# Refining a nanobody against a Flavobacteriales phage portal protein

The target is a phage portal protein from Flavobacteriales, or possibly one domain of it: MGLFNFFRKKAKASDDDTDNFMARMEAMVAQIREAEGTHDDELPNHQGEYGFSTDNPILLTSVSESRKYLDKLIYIKPGSSQYRWERTGAVRSNIVSTPIDQYNLLDADFNVVTTIYIWPYNKVNSKKVPEGFGLMDVD

The starting binder is a 117-residue nanobody: EVQLVESGGGLVQPGRSLTLSCAASGFTFSSYIYGWYRQAPGKQRELVAAIFSTISDYADSVKGRFTISRDNAKNSIYLQMNSLRPEDTALYYCAALDLTRNPKLYWGQGTQVTVSS

Predicted complex (target, then binder):
């Protein structure tokens, strides 16, 4: 109840059909998590910078957790700002057989600042954050 | 403009098969998550199959009989329906989920499947 209620609370103009589709998506992710989600903060044999490579994705427990994570992500520099995000699809990885979710981070003018990669099939949320970013406190 | 156009519905006898197709246009096909809904007379619309990237899942009532698939080159989604039963009679809709901060579900117009002796 909690995760779906959280989605409905966050999703503007969600209806029962949208909520049901989201629930089915989370069920598919949960099946993968049960079989493959045995990692800590990073995939074994990862390549490239954490979160910025399809071969070193952020390890999270679900698509719902991915949205929460992205909503909290903030660039840590003078004049810090929280970027908007949009999912752009799924891509292949060289080190896992499951798809990697791809997200663009956007500035206030909707320019793509960077691309973040998430593997939403782990049993635990990684404590690691991409270089230059932090997570906003409490949500 | 996002458009989803279903085809392949019809009248079939119980135990037979049908393949539904959904042609998608007006957006980047690979960035959406797809599903098939159905609505039987007097019933609520229900999600019968979903595909997320290469992963698919099904309602219990159709598991083992229905298969969802996608062809990115043709911007198309399919529902293979085997061993059809009278209770599968419904208007079938293709749906696409835009997974943004405010998820939005796009619908096709539907294609009728009638399973009757």
């Amino acid at each position: 109840m909690g995760l779906f209620n959280f989605f409905r609370k966050k999703a503007k103009a969600s209806d029962d059909d949208t909520d049901n589709f989201m629930a089915r998506m989370e069920a598919m992710v949960a099946q993968i998590r049960e079989a493959e989600g045995t990692h800590d903060d990073e995939l074994p044999n990862h390549q490239g910078e954490y979160g910025f490579s399809t071969d070193n994705p952020i390890l999270l427990t679900s698509v719902s957790e991915s949205r929460k994570y992205l909503d909290k992500l903030i660039y840590i520099k003078p004049g810090s700002s929280q970027y908007r995000w949009e999912r752009t699809g799924a891509v292949r990885s060289n080190i896992v057989s499951t798809p990697i979710d791809q997200y663009n981070l956007l500035d206030a003018d909707f320019n793509v600042v960077t691309t973040i990669y998430i593997w939403p099939y782990n049993k635990v949320n990684s404590k690691k954050v991409p270089e230059g970013f932090g997570l906003m406190d409490v949500d | 403009e996002v458009q989803l156009v279903e085809s392949g519905g019809g009248l079939v006898q119980p135990g037979r098969s049908l393949t539904l197709s959904c042609a998608a246009s007006g957006f980047t096909f690979s960035s959406y998550i797809y599903g098939w809904y159905r609505q039987a007379p007097g019933k609520q619309r229900e999600l019968v199959a979903a595909i997320f990237s290469t992963i698919s899942d099904y309602a219990d009532s159709v598991k083992g009989r229905f298969t969802i698939s996608r062809d990115n080159a043709k911007n198309s989604i399919y529902l293979q329906m085997n061993s059809l039963r009278p209770e599968d009679t419904a208007l079938y809709y293709c749906a696409a989920l835009d997974l943004t901060r405010n998820p939005k579900l796009y619908w096709g117009q539907g294609t009728q499947v009638t399973v009757s002796s």

The target surface of interest combines a helical stretch bearing hydrophobic Phe21, Met22, Met25, Met28 and Ile32 with strands and loops carrying Arg87, Ala90, Pro99, Asp101 and Tyr121. Numbering is sequential along each chain, with no antibody scheme applied.

All structures and binding outcomes here are predictions, with no measurements behind them. Each candidate is built from, and compared with, the best design so far, called the incumbent.

## 1. Gly35Tyr + Ile55Val + Pro103Trp + Leu105Phe

These substitutions span all three binding loops, CDR1 to CDR3. The starting nanobody cannot be placed reliably on the target, so its contacts are unknown.

Under these changes, predicted affinity goes down. Three added aromatic rings yield no dependable pose, leaving no contacts to explain the decline. The starting design stays.

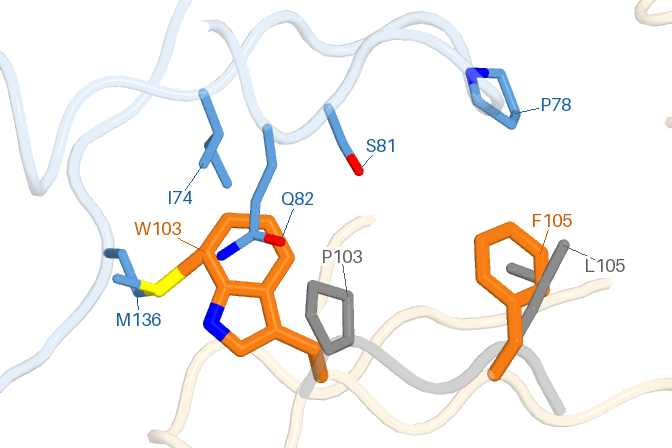
Pro103Trp + Leu105Phe near target Ile74, Pro78 and Met136, with old side chains gray, new ones orange and target residues blue. Each close-up shows one of several predicted models, with close polar atoms joined by dashes; only those that persist from model to model count as bonds in the text.

## 2. Tyr58Arg + Ala95Thr + Leu99Gly

One CDR2 residue and two CDR3 residues change, none with known partners. Once the substitutions are introduced, the modelled interaction persists at about the same strength.

The backbone of binder Arg58 hydrogen-bonds to target Arg24, while Thr95 and Gly99 graze target Phe21 and Arg87, respectively. Such sparse contacts may offer too little, and the candidate is set aside.

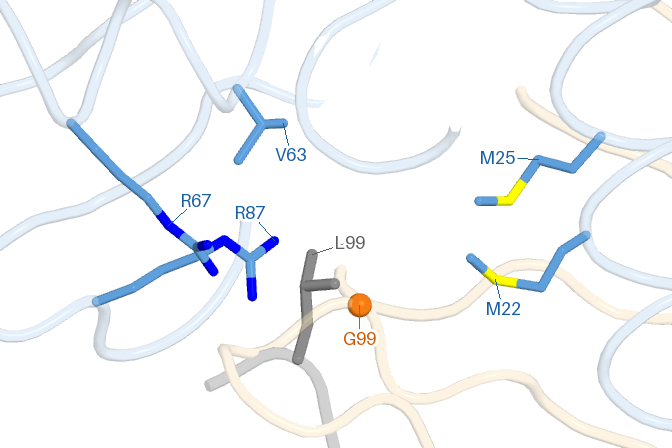
Leu99Gly with target Met22, Met25, Val63, Arg67 and Arg87.

## 3. Arg101Gln

This substitution removes a positive charge from a CDR3 position with no established contacts. Seemingly, the variant's predicted affinity is about the same as the incumbent's. Its placement remains uncertain, and binder Arg101 is retained.

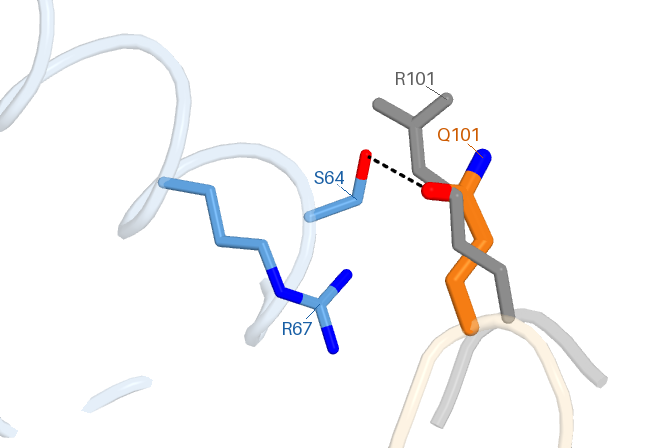
Arg101Gln with target Ser64 and Arg67.

## 4. Thr28Asp + Ile55Val + Leu97Phe + Thr100Tyr

Here an acid in CDR1, a smaller side chain in CDR2 and two aromatics in CDR3 are examined, again replacing residues without known partners. Predicted binding is enhanced, and this candidate becomes the incumbent.

The binder now has a defined pose. Its Asp28 hydrogen-bonds to the backbone of target Ala90, Val55 rests on target Met28 and Ile32, and Phe97 meets target Phe21 and Met22. Binder Tyr100 lies against target Val63, Arg87 and Asp101, hydrogen-bonding to the last. Covering the hydrophobic helix while making polar bonds to the strands plausibly helps, though no single substitution can be credited.

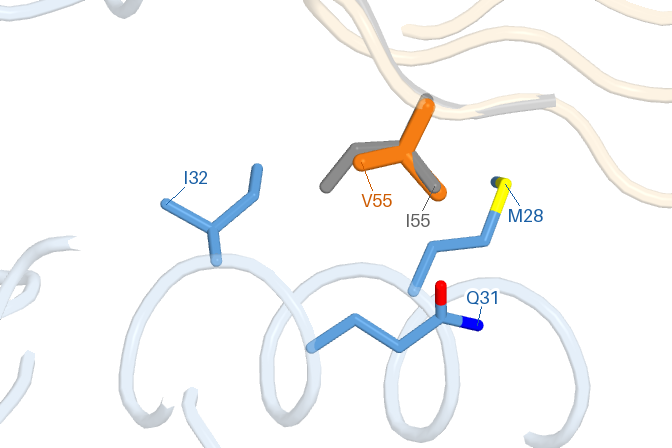
Ile55Val with target Met28, Gln31 and Ile32.

## 5. Ala50Trp

Ala50 in CDR2 sits against target Met28. When introduced into this binder, Ala50Trp severely impairs predicted binding.

The pose becomes unreliable, probably because a space suited to a methyl group cannot hold an indole ring. Alanine stays.

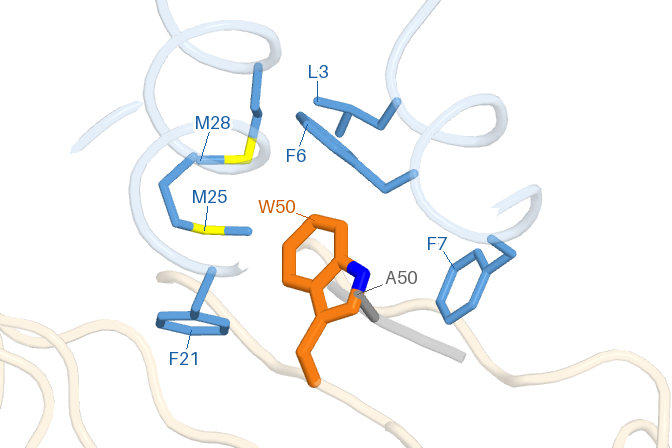
Ala50Trp with target Phe21, Met25 and Met28 among the surrounding residues.

## 6. Asp28Arg + Ser53Asp + Thr54Gln + Ser56Ile

Binder Asp28 bonds to the backbone of target Ala90. In CDR2, Ser53 bonds to the backbone of target Ser97 and touches target Thr98, while Thr54 and Ser56 brush target Ser97 and Met28, respectively.

The variant is predicted to be a far weaker binder than the incumbent and is dropped. No clear pose survives. Reversing one charge and adding another may disrupt both hydrogen bonds, but the four effects cannot be separated.

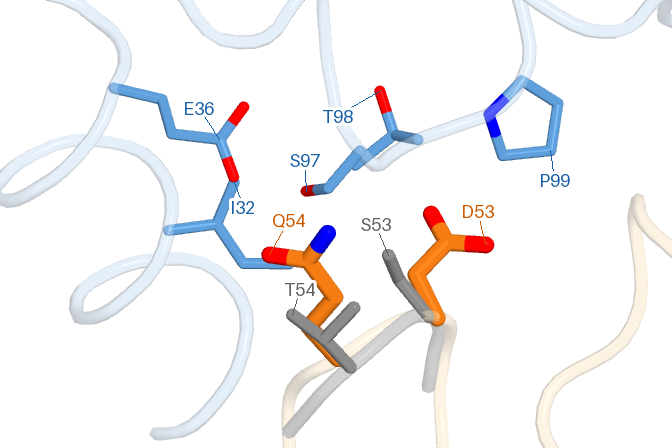
Ser53Asp + Thr54Gln with target Ile32, Glu36, Ser97, Thr98 and Pro99.

## 7. Leu105Trp

Leu105 in CDR3 nestles against target Asp17, Thr18 and Phe21. Under Leu105Trp, computed affinity goes down, so leucine stays.

The binder's placement is no longer dependable. Both side chains are hydrophobic, which suggests a problem of size or shape.

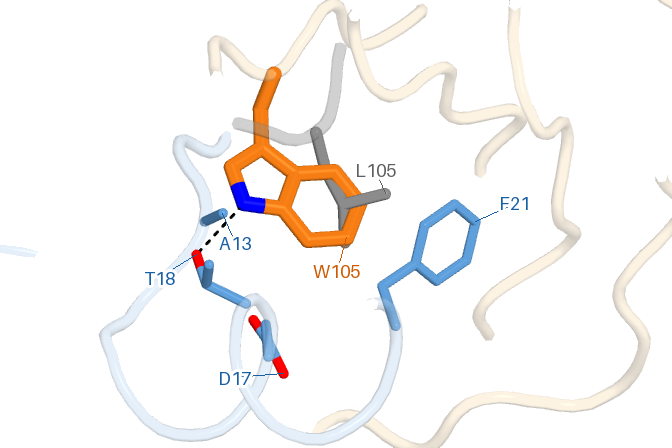
Leu105Trp with target Ala13, Asp17, Thr18 and Phe21.

## 8. Val55Ile + Tyr100Ser + Leu105Glu

Binder Val55 touches target Met28 and Ile32, Tyr100 spans target Val63, Arg87 and Asp101, and Leu105 covers target Asp17, Thr18 and Phe21. Once the substitutions are introduced, the predicted interaction weakens sharply, and the incumbent stands.

The candidate has no trustworthy pose. Serine lacks tyrosine's reach, and glutamate would put negative charge near target Asp17. Either could contribute, as could the larger isoleucine.

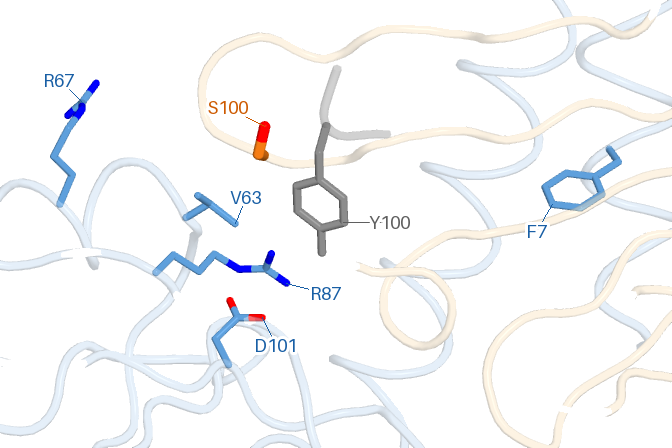
Tyr100Ser with target Phe7, Val63, Arg67, Arg87 and Asp101.

## 9. Leu99Arg

Leu99 in CDR3 makes only glancing contact with target Arg67. The Leu99Arg variant's affinity, as modelled, is much higher than the incumbent's, and it takes over.

Binder Arg99 lies along target Met25 and hydrogen-bonds to target Tyr121. Elsewhere, binder Phe52 gains contact with target Pro99. Arginine probably suits this spot because its hydrocarbon stem can cover methionine while its polar tip reaches tyrosine.

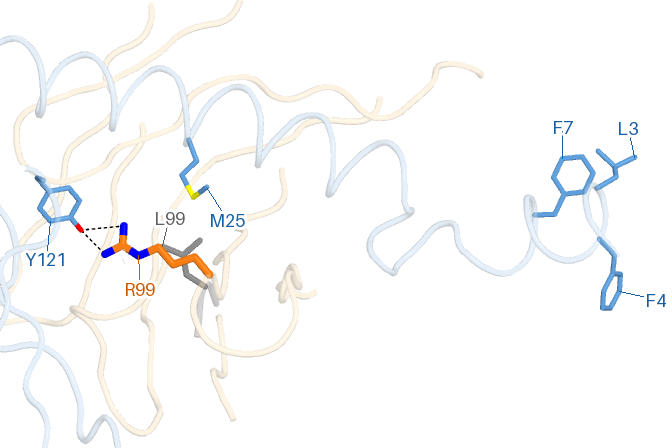
Leu99Arg with target Leu3, Phe4, Phe7, Met25 and Tyr121.

## 10. Phe97Leu

Here Phe97Leu is examined, reverting a CDR3 residue that now contacts target Phe21, Met22 and Met25. Predicted binding is essentially unaffected.

Leucine reaches the same three residues, and binder Ser30 picks up target Ala90. The patch apparently needs hydrophobic cover rather than an aromatic ring. With no clear gain, phenylalanine is kept.

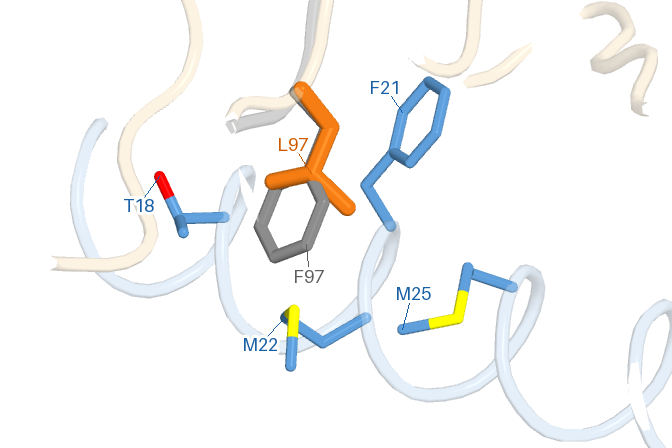
Phe97Leu with target Thr18, Phe21, Met22 and Met25.

## 11. Ser30Leu + Thr54Ser + Ser56Arg

Ser30 in CDR1 rests on target Pro99. In CDR2, Thr54 skims target Glu36 and Ser97, and Ser56 skims target Met28. When introduced together, the substitutions improve predicted binding, and all three are carried forward.

Binder Leu30 covers target Ala90, Val91 and Pro99. Binder Ser54 only grazes target Glu36, and binder Arg56 finds no lasting partner. Leucine's wider nonpolar contact is a plausible contributor, but it is not tested alone.

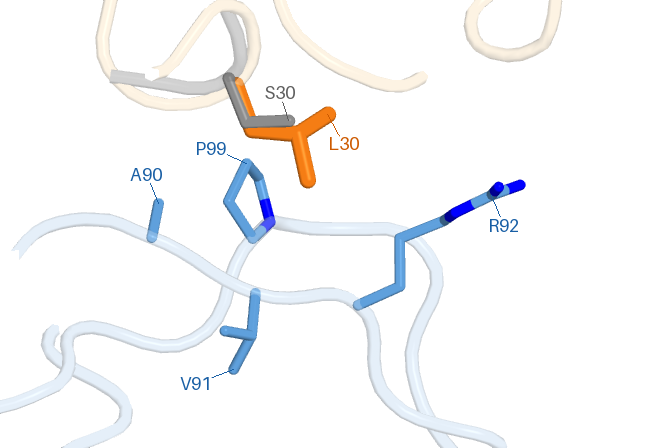
Ser30Leu with target Ala90, Val91, Arg92 and Pro99.

## 12. Val55Ala

Val55 in CDR2 contacts target Met28, Gln31 and Ile32. The Val55Ala variant is little different from the incumbent in predicted binding.

Alanine loses target Gln31 but keeps both hydrophobic partners, suggesting that a small nonpolar group suffices. Valine remains.

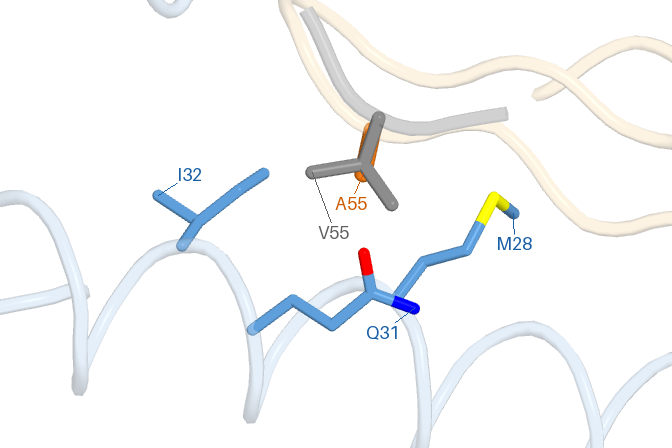
Val55Ala with target Met28, Gln31 and Ile32.

## 13. Asp28Thr + Leu30Ser + Arg99Leu + Tyr100Thr

Four binder positions revert to their starting residues. In CDR1, Asp28 now forms a salt bridge with target Arg87 besides bonding to target Ala90, and Leu30 covers the adjacent nonpolar patch. In CDR3, Arg99 engages target Met25 and Tyr121, and Tyr100 engages target Val63, Arg67, Arg87 and Asp101.

Under these reversions, predicted affinity falls steeply, and the incumbent stays. The pose becomes uncertain even with binder Val55 and Phe97 present. The four residues appear important as a group, consistent with the earlier gain from Leu99Arg alone.

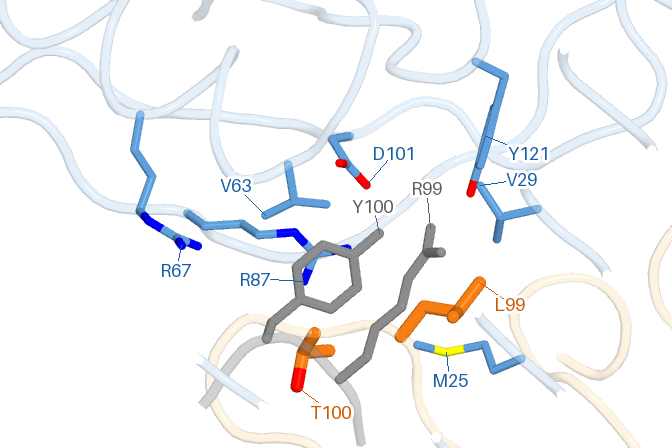
Arg99Leu + Tyr100Thr with target Met25, Val63, Arg87, Asp101 and Tyr121.

## 14. Phe97Glu

Binder Phe97 lies on target Phe21, Met22 and Met25. Once Phe97Glu is introduced, the computed interaction weakens greatly, and the candidate is discarded.

Glutamate touches the same residues but brings its negative charge close to target Glu26. Binder Tyr37 also loses its hydrogen bond and packing with target Asp17, and binder Ala50 loses target Phe21. Repulsion and the cost of burying a charge probably explain why glutamate fails where leucine is tolerated.

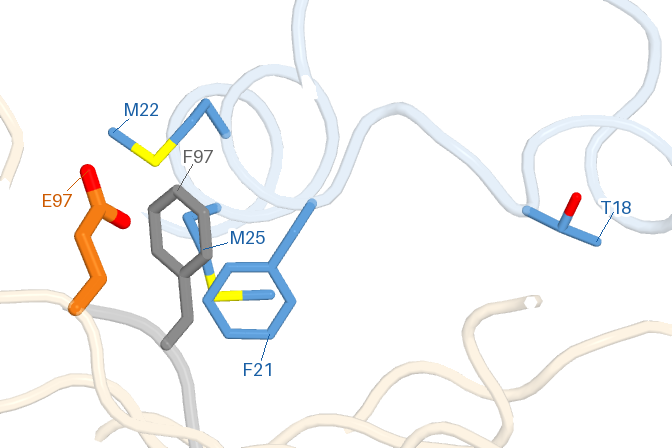
Phe97Glu with target Thr18, Phe21, Met22 and Met25.

## 15. Tyr58Asn

Tyr58 in CDR2 hydrogen-bonds through its backbone to target Arg24. Seemingly, the Tyr58Asn variant's predicted affinity is about the same as the incumbent's.

Asparagine only brushes target Arg24, and binder Val55 loses target Gln31, suggesting that neither original contact is decisive. Tyrosine is retained.

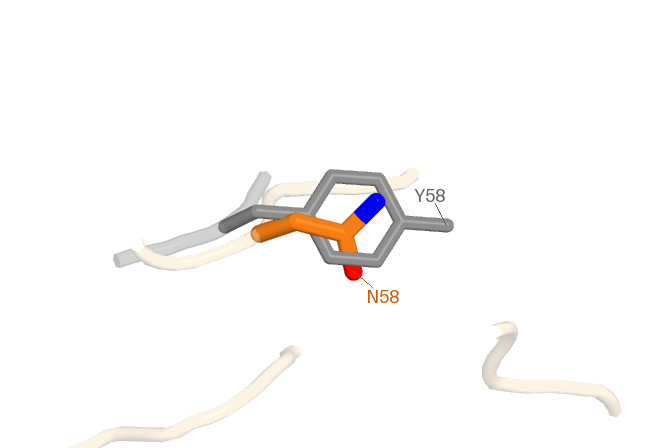
Tyr58Asn, with no target residue near enough to be drawn.

## What this target wants from a binder

The best design overall is candidate 11, predicted to bind far better than the start, with a confidently modelled interface. It carries Thr28Asp + Ser30Leu + Thr54Ser + Ile55Val + Ser56Arg + Leu97Phe + Leu99Arg + Thr100Tyr.

Its sequence is: EVQLVESGGGLVQPGRSLTLSCAASGFDFLSYIYGWYRQAPGKQRELVAAIFSSVRDYADSVKGRFTISRDNAKNSIYLQMNSLRPEDTALYYCAAFDRYRNPKLYWGQGTQVTVSS

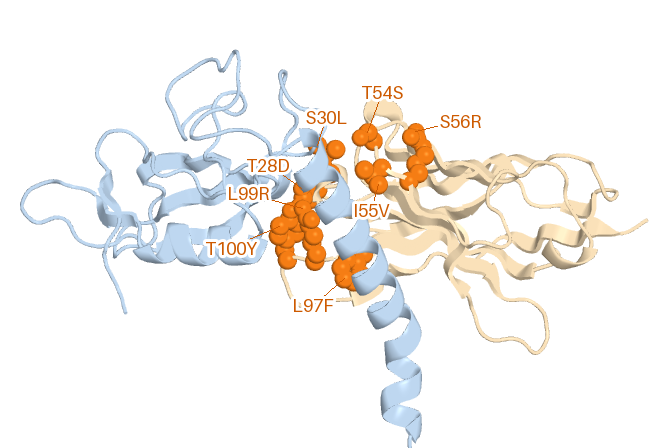
The whole final complex, with the target pale blue, the binder pale orange and side chains that differ from the start as orange spheres.

The predictions favor nonpolar cover for the target helix from Phe21 to Ile32. On the binder, that means a small Ala50, phenylalanine or leucine at 97, valine or alanine at 55, and leucine at 105. Binder Ile33, Leu47 and Phe52 also line this helix, though they are never varied.

They also favor well-placed polar groups. Binder Arg99, reaching target Met25 and Tyr121, has the clearest individual support. Support comes only in combination for binder Tyr100 bonding to target Asp101, Asp28 pairing with target Arg87, Ser53 bonding to target Ser97, and the nonpolar Leu30 covering target Ala90, Val91 and Pro99.

The predictions argue against tryptophan at binder positions 50 and 105, negative charge at 97 and possibly 105, and giving up the contacts at 28, 30, 99 and 100 together.